# Nanobody substitutions against a halobacterial DUF3006 protein

The site on this DUF3006 domain-containing protein from Halobacteria poses a mixed chemical problem. A stretch rich in carboxylates lies beside a strand of largely nonpolar residues, with arginines nearby. A binder has to cover the greasy parts without stranding charges or backbone polar groups away from water. All structures and binding outcomes here come from computation, and none is measured.

Target sequence: MSDGTYTATVDRIEEGIAVCLLESEGEVIDERRLDAGELPDDCGEGTVLEIELRNDEVVALTPDRGESERRRERAQSRFDRLSRRPDEER

Starting nanobody: EVQLVESGGGVVQPGGSLRLSCVASRITVSTVVMAWYRQTPGNQRDWLATIWVDGRTSYADSVKGRFTVSRDNAKNTVYLQMNSLRPEDTALYYCRDTATNYWGQGTLVTVSS

Modelled complex:
């Protein structure tokens, strides 16, 4: 992949390995596997990171706490809307 | 709050060596990913080297073989050993805690005859 900074999500952590899915324009475009011990303390499954790549290699990880919170809020709003009974009154 | 203080910059002749230090407070350098960057006027900061939590290191091609990143956990300090310095290495050098996105204040390196 080209050098640069990418938005990624921690998809899963299994046996000490974090699988991070790299995103572009709303689509998953690649993945990177990292030792889970390299993740910031607050970056468990479902959190958003900015990943810096140089020569196809991860060289930095930065939490995107604002985007993690925005995604959590959007999911809660969708759940609230979908869990209401259909209203048959007019 | 996290503070990172770089030191060890100065004026050196081409071919010379310098060791930069980054002393951290409010974090433990052995538990976070630490990196060195440099910046010239009018340009973005360029990544140079990373030391990972497990002690593995990564280097930009422009400095590989000349620069070595290391850490001293007892002093809570990260080092950048710079050998075979060239005029193009003249820059303001920063250390960074990449996990919390904190940057040091910078230390100036000038390589000049």
């Amino acid at each position: 992949m080209s050098d640069g900074t990418y938005t990624a999500t921690v998809d899963r952590i299994e046996e000490g390995i974090a699988v991070c899915l790299l995103e572009s324009e709303g689509e998953v475009i690649d993945e990177r596997r990292l030792d889970a011990g390299e993740l910031p303390d607050d970056c468990g499954e479902g959190t958003v990171l900015e990943i810096e790549l140089r020569n196809d290699e991860v060289v930095a990880l930065t939490p995107d706490r604002g985007e993690s919170e925005r995604r959590r809020e959007r999911a809660q709003s969708r759940f609230d809307r979908l869990s209401r009974r259909p209203d048959e009154e007019r | 709050e996290v503070q990172l203080v770089e030191s060890g910059g100065g004026v050196v002749q081409p071919g010379g060596s310098l060791r930069l230090s980054c002393v951290a407070s409010r974090i433990t350098v052995s538990t976070v990913v630490m990196a060195w960057y440099r910046q010239t006027p009018g340009n973005q900061r360029d990544w140079l080297a990373t030391i990972w939590v497990d002690g593995r290191t990564s280097y930009a091609d422009s400095v590989k073989g000349r620069f070595t990143v290391s850490r001293d956990n007892a002093k809570n300090t990260v080092y950048l050993q710079m050998n075979s310095l060239r005029p193009e290495d003249t820059a303001l050098y920063y250390c960074r805690d990449t996990a919390t996105n904190y940057w040091g204040q910078g230390t100036l390196v000038t390589v000049s005859s």

Numbering runs sequentially along each chain, without an antibody scheme. In the starting model, the binder's framework W47 rests on target R54 and V59. In CDR2, T50 hydrogen-bonds to the target's V59 backbone, W52 covers target E38, V58 and V59, and the backbones of V53 and D54 bond to target E38. Each trial modifies the template, meaning the best design so far.

## Trial 1: T50F and W52K

Against the target, the T50F/W52K variant is predicted to perform worse than the template. These CDR2 substitutions remove the hydroxyl available to the target's V59 backbone and the indole covering target E38, V58 and V59. No reliable binding pose emerges, and the two effects cannot be separated.

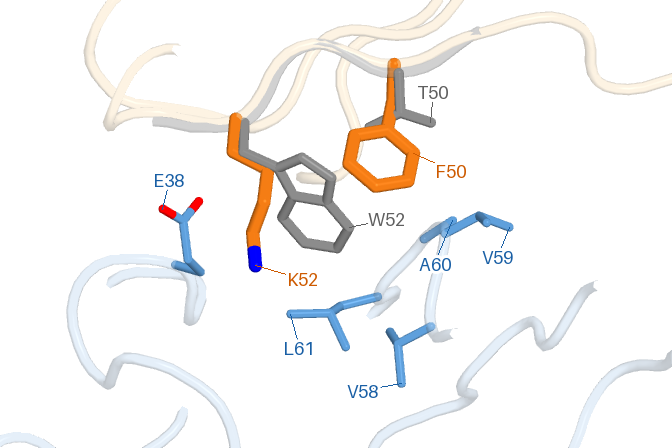
T50F and W52K overlaid on the earlier pose near target E38, V58 and V59, with old side chains gray, new ones orange and target residues blue. These views use one predicted model apiece and draw its polar contacts as dashes; the discussion ignores those that don't recur across predictions.

## Trial 2: W52I

According to the prediction, W52I makes the binder worse at holding the target, and its placement becomes uncertain. Isoleucine stays hydrophobic, but it probably cannot span target E38, V58 and V59 as the broad tryptophan ring does.

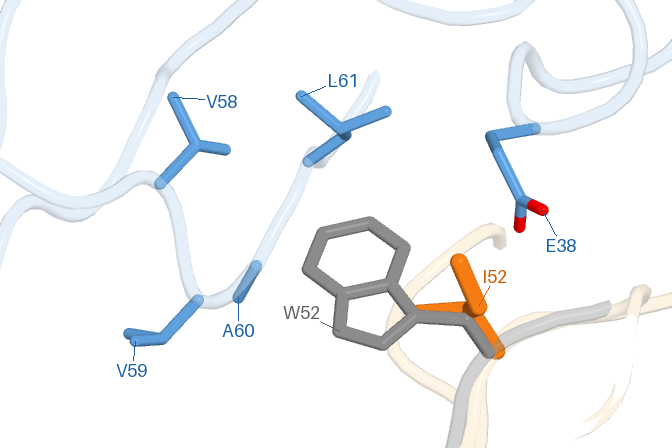
W52I overlaid on the earlier pose beside target E38, V58 and V59.

## Trial 3: T50V

Once T50V is introduced, the nanobody becomes a weaker predicted binder, with no dependable pose. Valine nearly matches threonine in shape but has a methyl in place of the hydroxyl. That points to the hydrogen bond with the target's V59 backbone as the important loss.

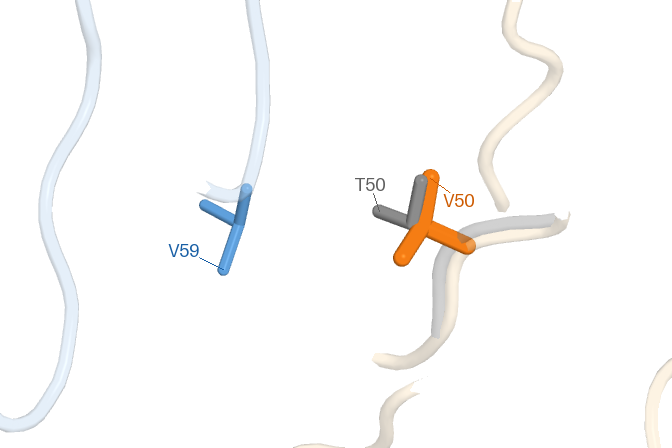
T50V overlaid on the earlier pose next to target V59.

## Trial 4: V33Y and T98I

The computed ranking places V33Y with T98I below the template. In CDR1, V33 only grazes target E38, while T98 in CDR3 brushes target L61, T62 and P63. The enlarged side chains may crowd the interface, but the model cannot settle on a pose that would show it.

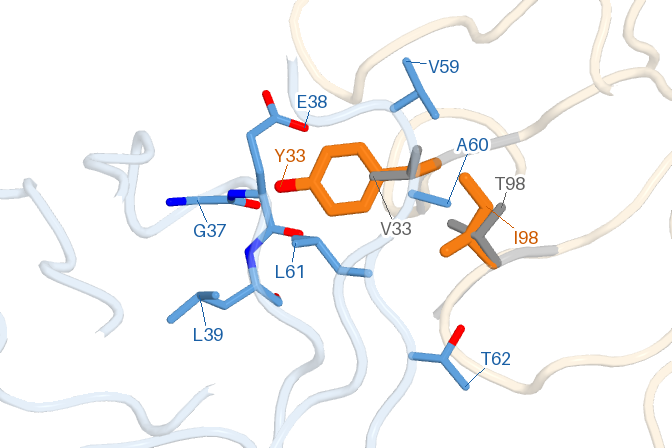
V33Y and T98I overlaid on the earlier pose around target E38, L61 and T62.

## Trial 5: T98H

The T98H variant is predicted to do worse against the target than the template. An imidazole replaces the small threonine beside target L61 to P63, and the binding geometry becomes uncertain. Threonine's faint contacts do little to explain why.

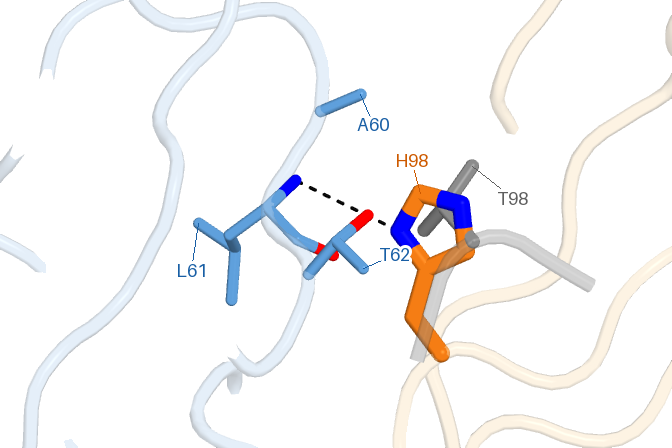
T98H near target A60, L61 and T62.

## Trial 6: D54K

In the prediction, D54K makes the binder better at holding the target. The aspartate in CDR2 sits close to two like charges, target D35 and E38. Lysine forms a salt bridge with D35, lies against G37 and E38, and preserves the backbone hydrogen bond to E38. Turning repulsion into attraction is the likely benefit.

Elsewhere, binder V33 now meets target P40, and binder T98 bonds to the target's L61 backbone. D54K is carried forward.

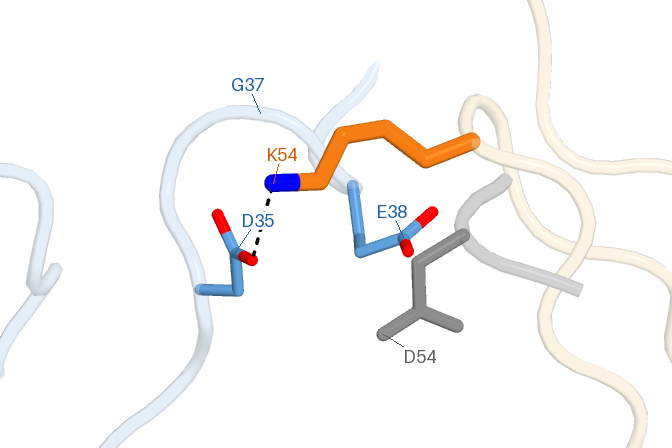
D54K beside target D35, G37 and E38.

## Trial 7: R56E

With R56E in place, predicted binding weakens and no convincing pose remains. This CDR2 arginine makes only glancing contact with target E38 and V58. Electrostatics acts beyond direct contact, though, so a new carboxylate near E38 could well be repelled.

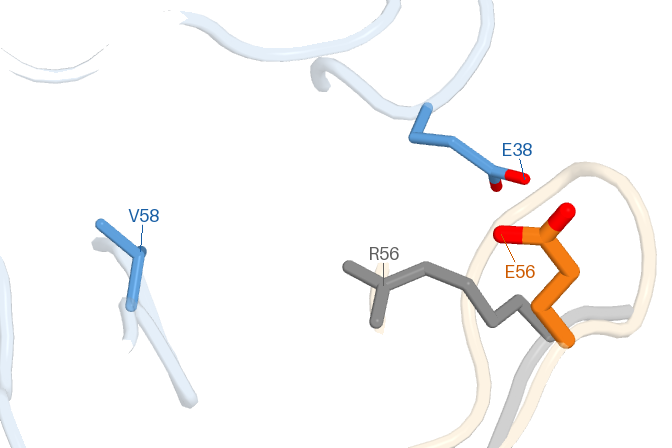
R56E overlaid on the earlier pose near target E38 and V58.

## Trial 8: T100Y

Modelling puts T100Y far above the template. Threonine at this CDR3 position hardly reaches target R65, whereas tyrosine packs against it. Aromatic rings suit arginine because they offer a flat surface to its aliphatic stem and can attract its guanidinium, which plausibly accounts for the gain. T100Y joins D54K in the template.

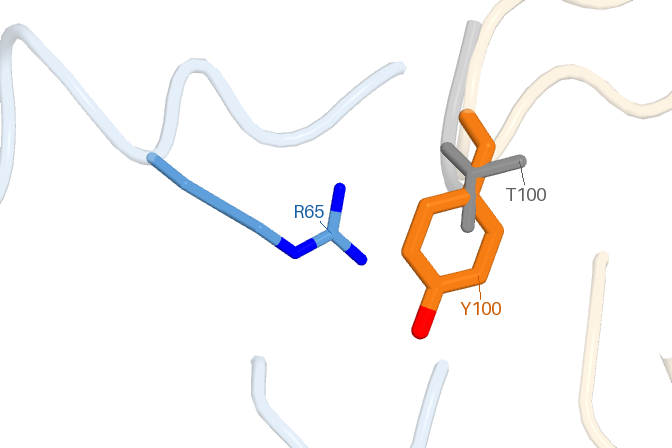
T100Y next to target R65.

## Trial 9: V33H

Against the target, V33H is expected to perform worse than the template. Histidine trades valine's contact with target P40 for packing on L61 and hydrogen bonds to E38 and the L61 backbone.

However, binder T50 stops packing on target V59, binder K54 loses its backbone bond to target E38, and a salt bridge between binder R96 and target E52 disappears. The larger residue seems to make its contacts by disturbing the surrounding fit.

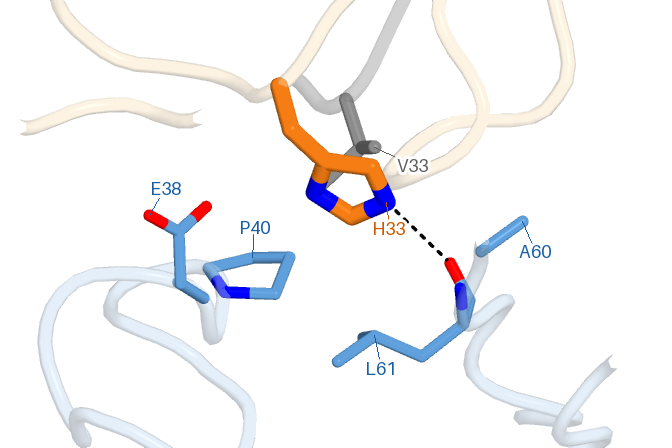
V33H among target E38, P40 and L61.

## Trial 10: V33Y

The prediction has V33Y, this time alone, making the binder far worse at holding the target. Tyrosine also leaves target P40 to pack on L61 and bond to its backbone. Again, binder T50's packing and R96's salt bridge are lost, suggesting that a ring here shifts the interface unfavorably.

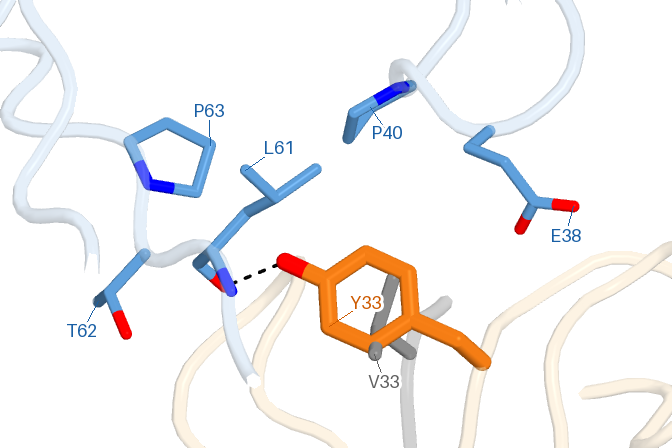
V33Y near target E38, P40 and L61.

## Trial 11: V53W and A99Q

Once V53W and A99Q are introduced, the modelled binding becomes much weaker. In CDR2, valine packs on target E38 and L39 and bonds to E38 through its backbone. Tryptophan spreads over target G37 to P40 and bonds to the G37 backbone, but binder positions 53 and 54 both lose their backbone bonds to E38.

In CDR3, Q99 keeps alanine's backbone bond to target R65 and adds contact with P63. The lost E38 bonds are a plausible cause, though neither substitution is tested alone.

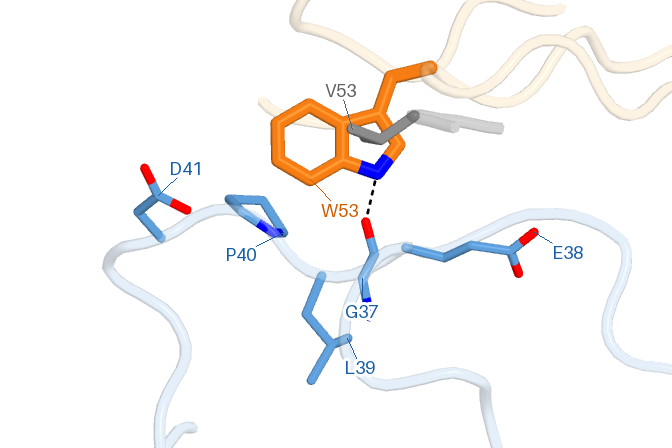
V53W along target G37 to D41.

## Trial 12: V53K and T98L

V53K with T98L ranks above the template in the prediction. Lysine forms a salt bridge with target D41, bonds to the backbones of G37 and L39, and packs on G37 and E38, while retaining a backbone bond to E38. An ammonium group suits this collection of oxygen atoms. Leucine gives up threonine's hydrogen bonds to target L61 and T62 and rests on the nonpolar A60.

Binder T50's packing and R96's salt bridge vanish here too, so losing them need not be decisive. Both substitutions enter the template, with the credit undivided.

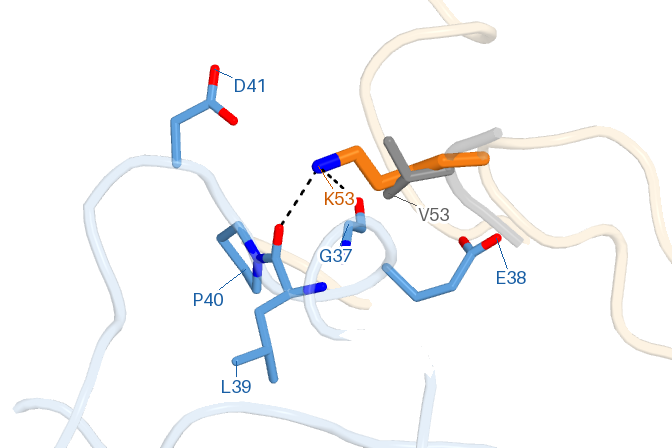
V53K along target G37, E38, L39 and D41.

## Trial 13: K53F

The K53F variant is predicted to perform far worse against the target than the template, and it cannot be placed reliably. Phenylalanine can neither pair with target D41 nor donate side-chain hydrogen bonds to the G37 and L39 backbones. This supports a polar, charged role for binder K53.

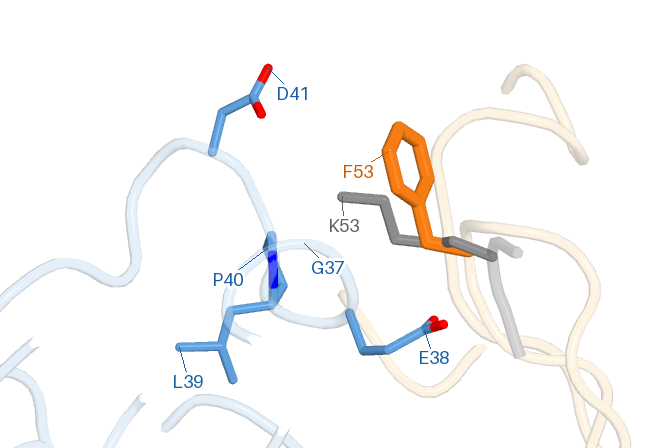
K53F overlaid beside target G37, L39 and D41.

## Trial 14: V33K

According to the model, V33K leaves the binder far worse at holding the target, with no trustworthy pose. In the current template, valine just skims target E38. That nearby acid does not make lysine a good fit, and as with histidine and tyrosine, the trouble may be size.

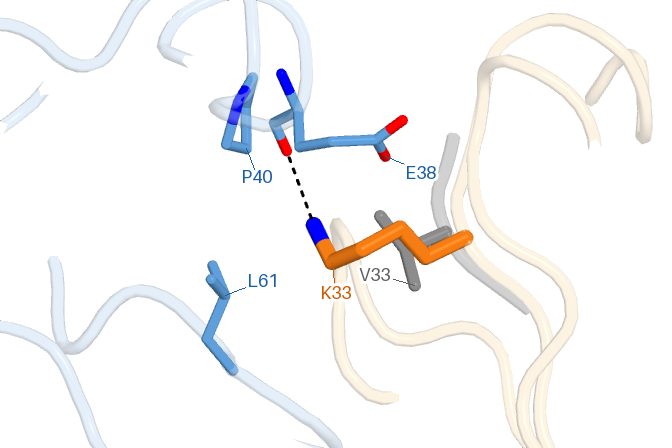
V33K near target E38, P40 and L61.

## Trial 15: K54P and S58P

Adding K54P and S58P to CDR2 yields a much weaker predicted binder. P54 touches target E38 but loses lysine's salt bridge to D35 and its backbone bond to E38, since proline has neither a charge nor an amide hydrogen. P58 packs on target V59, as serine does.

Binder K53 also loses its G37 packing and E38 backbone bond. Binder R56 gains a salt bridge to target E38 and a bond to the V58 backbone, apparently without compensating. The contacts implicate position 54, but either proline could distort the loop.

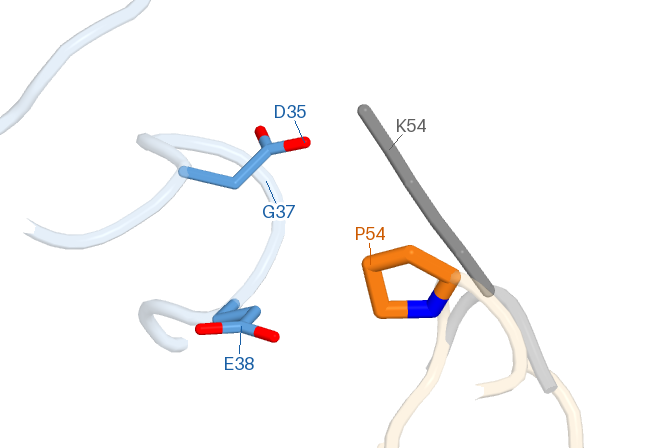
K54P beside target D35, G37 and E38.

## Trial 16: W52F

The calculation places W52F far below the template. Tryptophan now reaches across target E38 and V58 to L61, while phenylalanine retains only E38 and V59. A salt bridge between binder D46 and target R54 also goes. Together with W52I, this suggests that the site needs the full area of the indole.

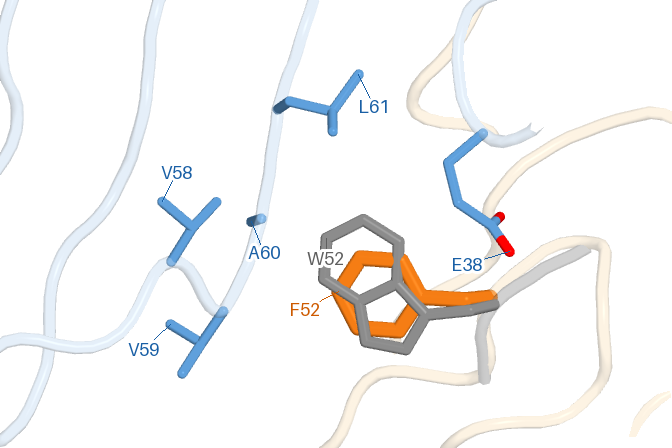
W52F against target E38 and V58 to L61.

## Trial 17: L98D

Against the target, L98D is predicted to fare far worse than the template. Aspartate abandons leucine's contact with target A60 and sits against L61, while binder R96 gains a hydrogen bond to target T62. The likely cost is stripping water from a carboxylate beside a nonpolar surface.

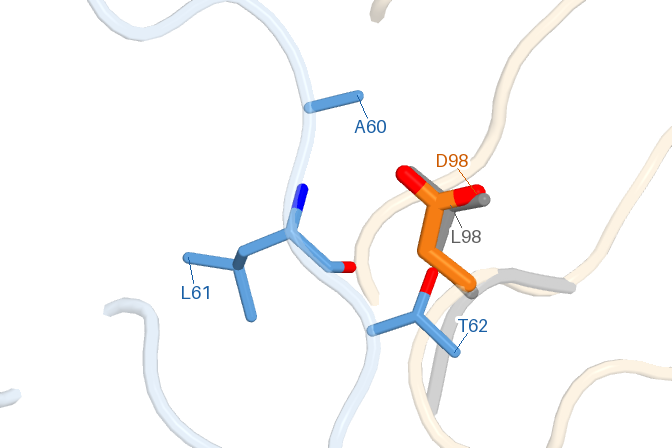
L98D near target A60, L61 and T62.

## Trial 18: K53N and K54Y

The prediction is that K53N with K54Y makes the binder far worse at holding the target, and no credible pose is found. Both replacements can hydrogen-bond, but neither can reproduce the lysines' salt bridges to target D41 and D35. Lost charge is a reasonable explanation, although the individual contributions are unresolved.

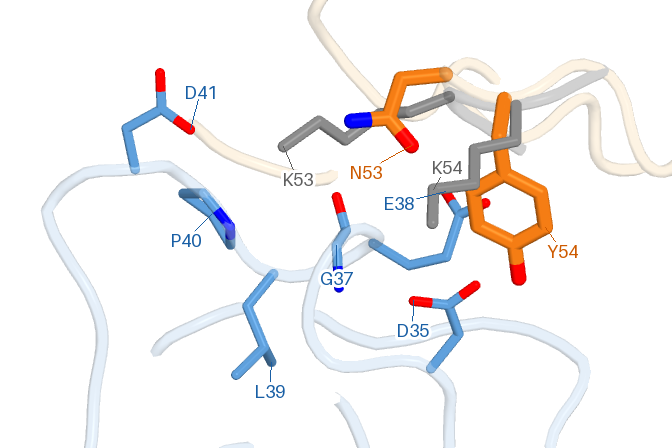
K53N and K54Y overlaid on the earlier pose near target D35, E38 and D41.

## The resulting design and the target's preferences

The best design is the one from trial 12, carrying V53K, D54K, T98L and T100Y. It is predicted to bind far better than the starting nanobody, with a confidently modelled interface.

Final sequence: EVQLVESGGGVVQPGGSLRLSCVASRITVSTVVMAWYRQTPGNQRDWLATIWKKGRTSYADSVKGRFTVSRDNAKNTVYLQMNSLRPEDTALYYCRDLAYNYWGQGTLVTVSS

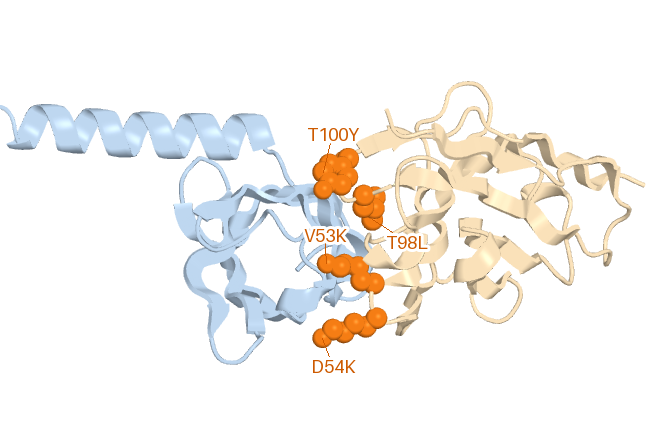
The final complex, with the target pale blue, the binder pale orange and side chains that differ from the start as orange spheres.

The predictions favor lysines at binder positions 53 and 54, facing target D41 and D35, with their backbones free to bond to E38. Along the target's V58 to L61 strand, they favor tryptophan at binder position 52, threonine's hydroxyl at 50 and leucine at 98, although leucine's advantage over threonine is never isolated. Tyrosine at binder position 100 gives target R65 an aromatic partner. Framework D46, W47 and D61 add contacts with target R54, V59 and N55, but remain untested.

The predictions disfavor acids at binder positions 54, 56 and 98, smaller side chains at 52, larger ones at 33, and the bulky rings or prolines tried in place of the CDR2 lysines. Extra contacts alone are a poor guide: the favored design matches positive charge to the acidic stretch and nonpolar surface to the strand while preserving key backbone hydrogen bonds.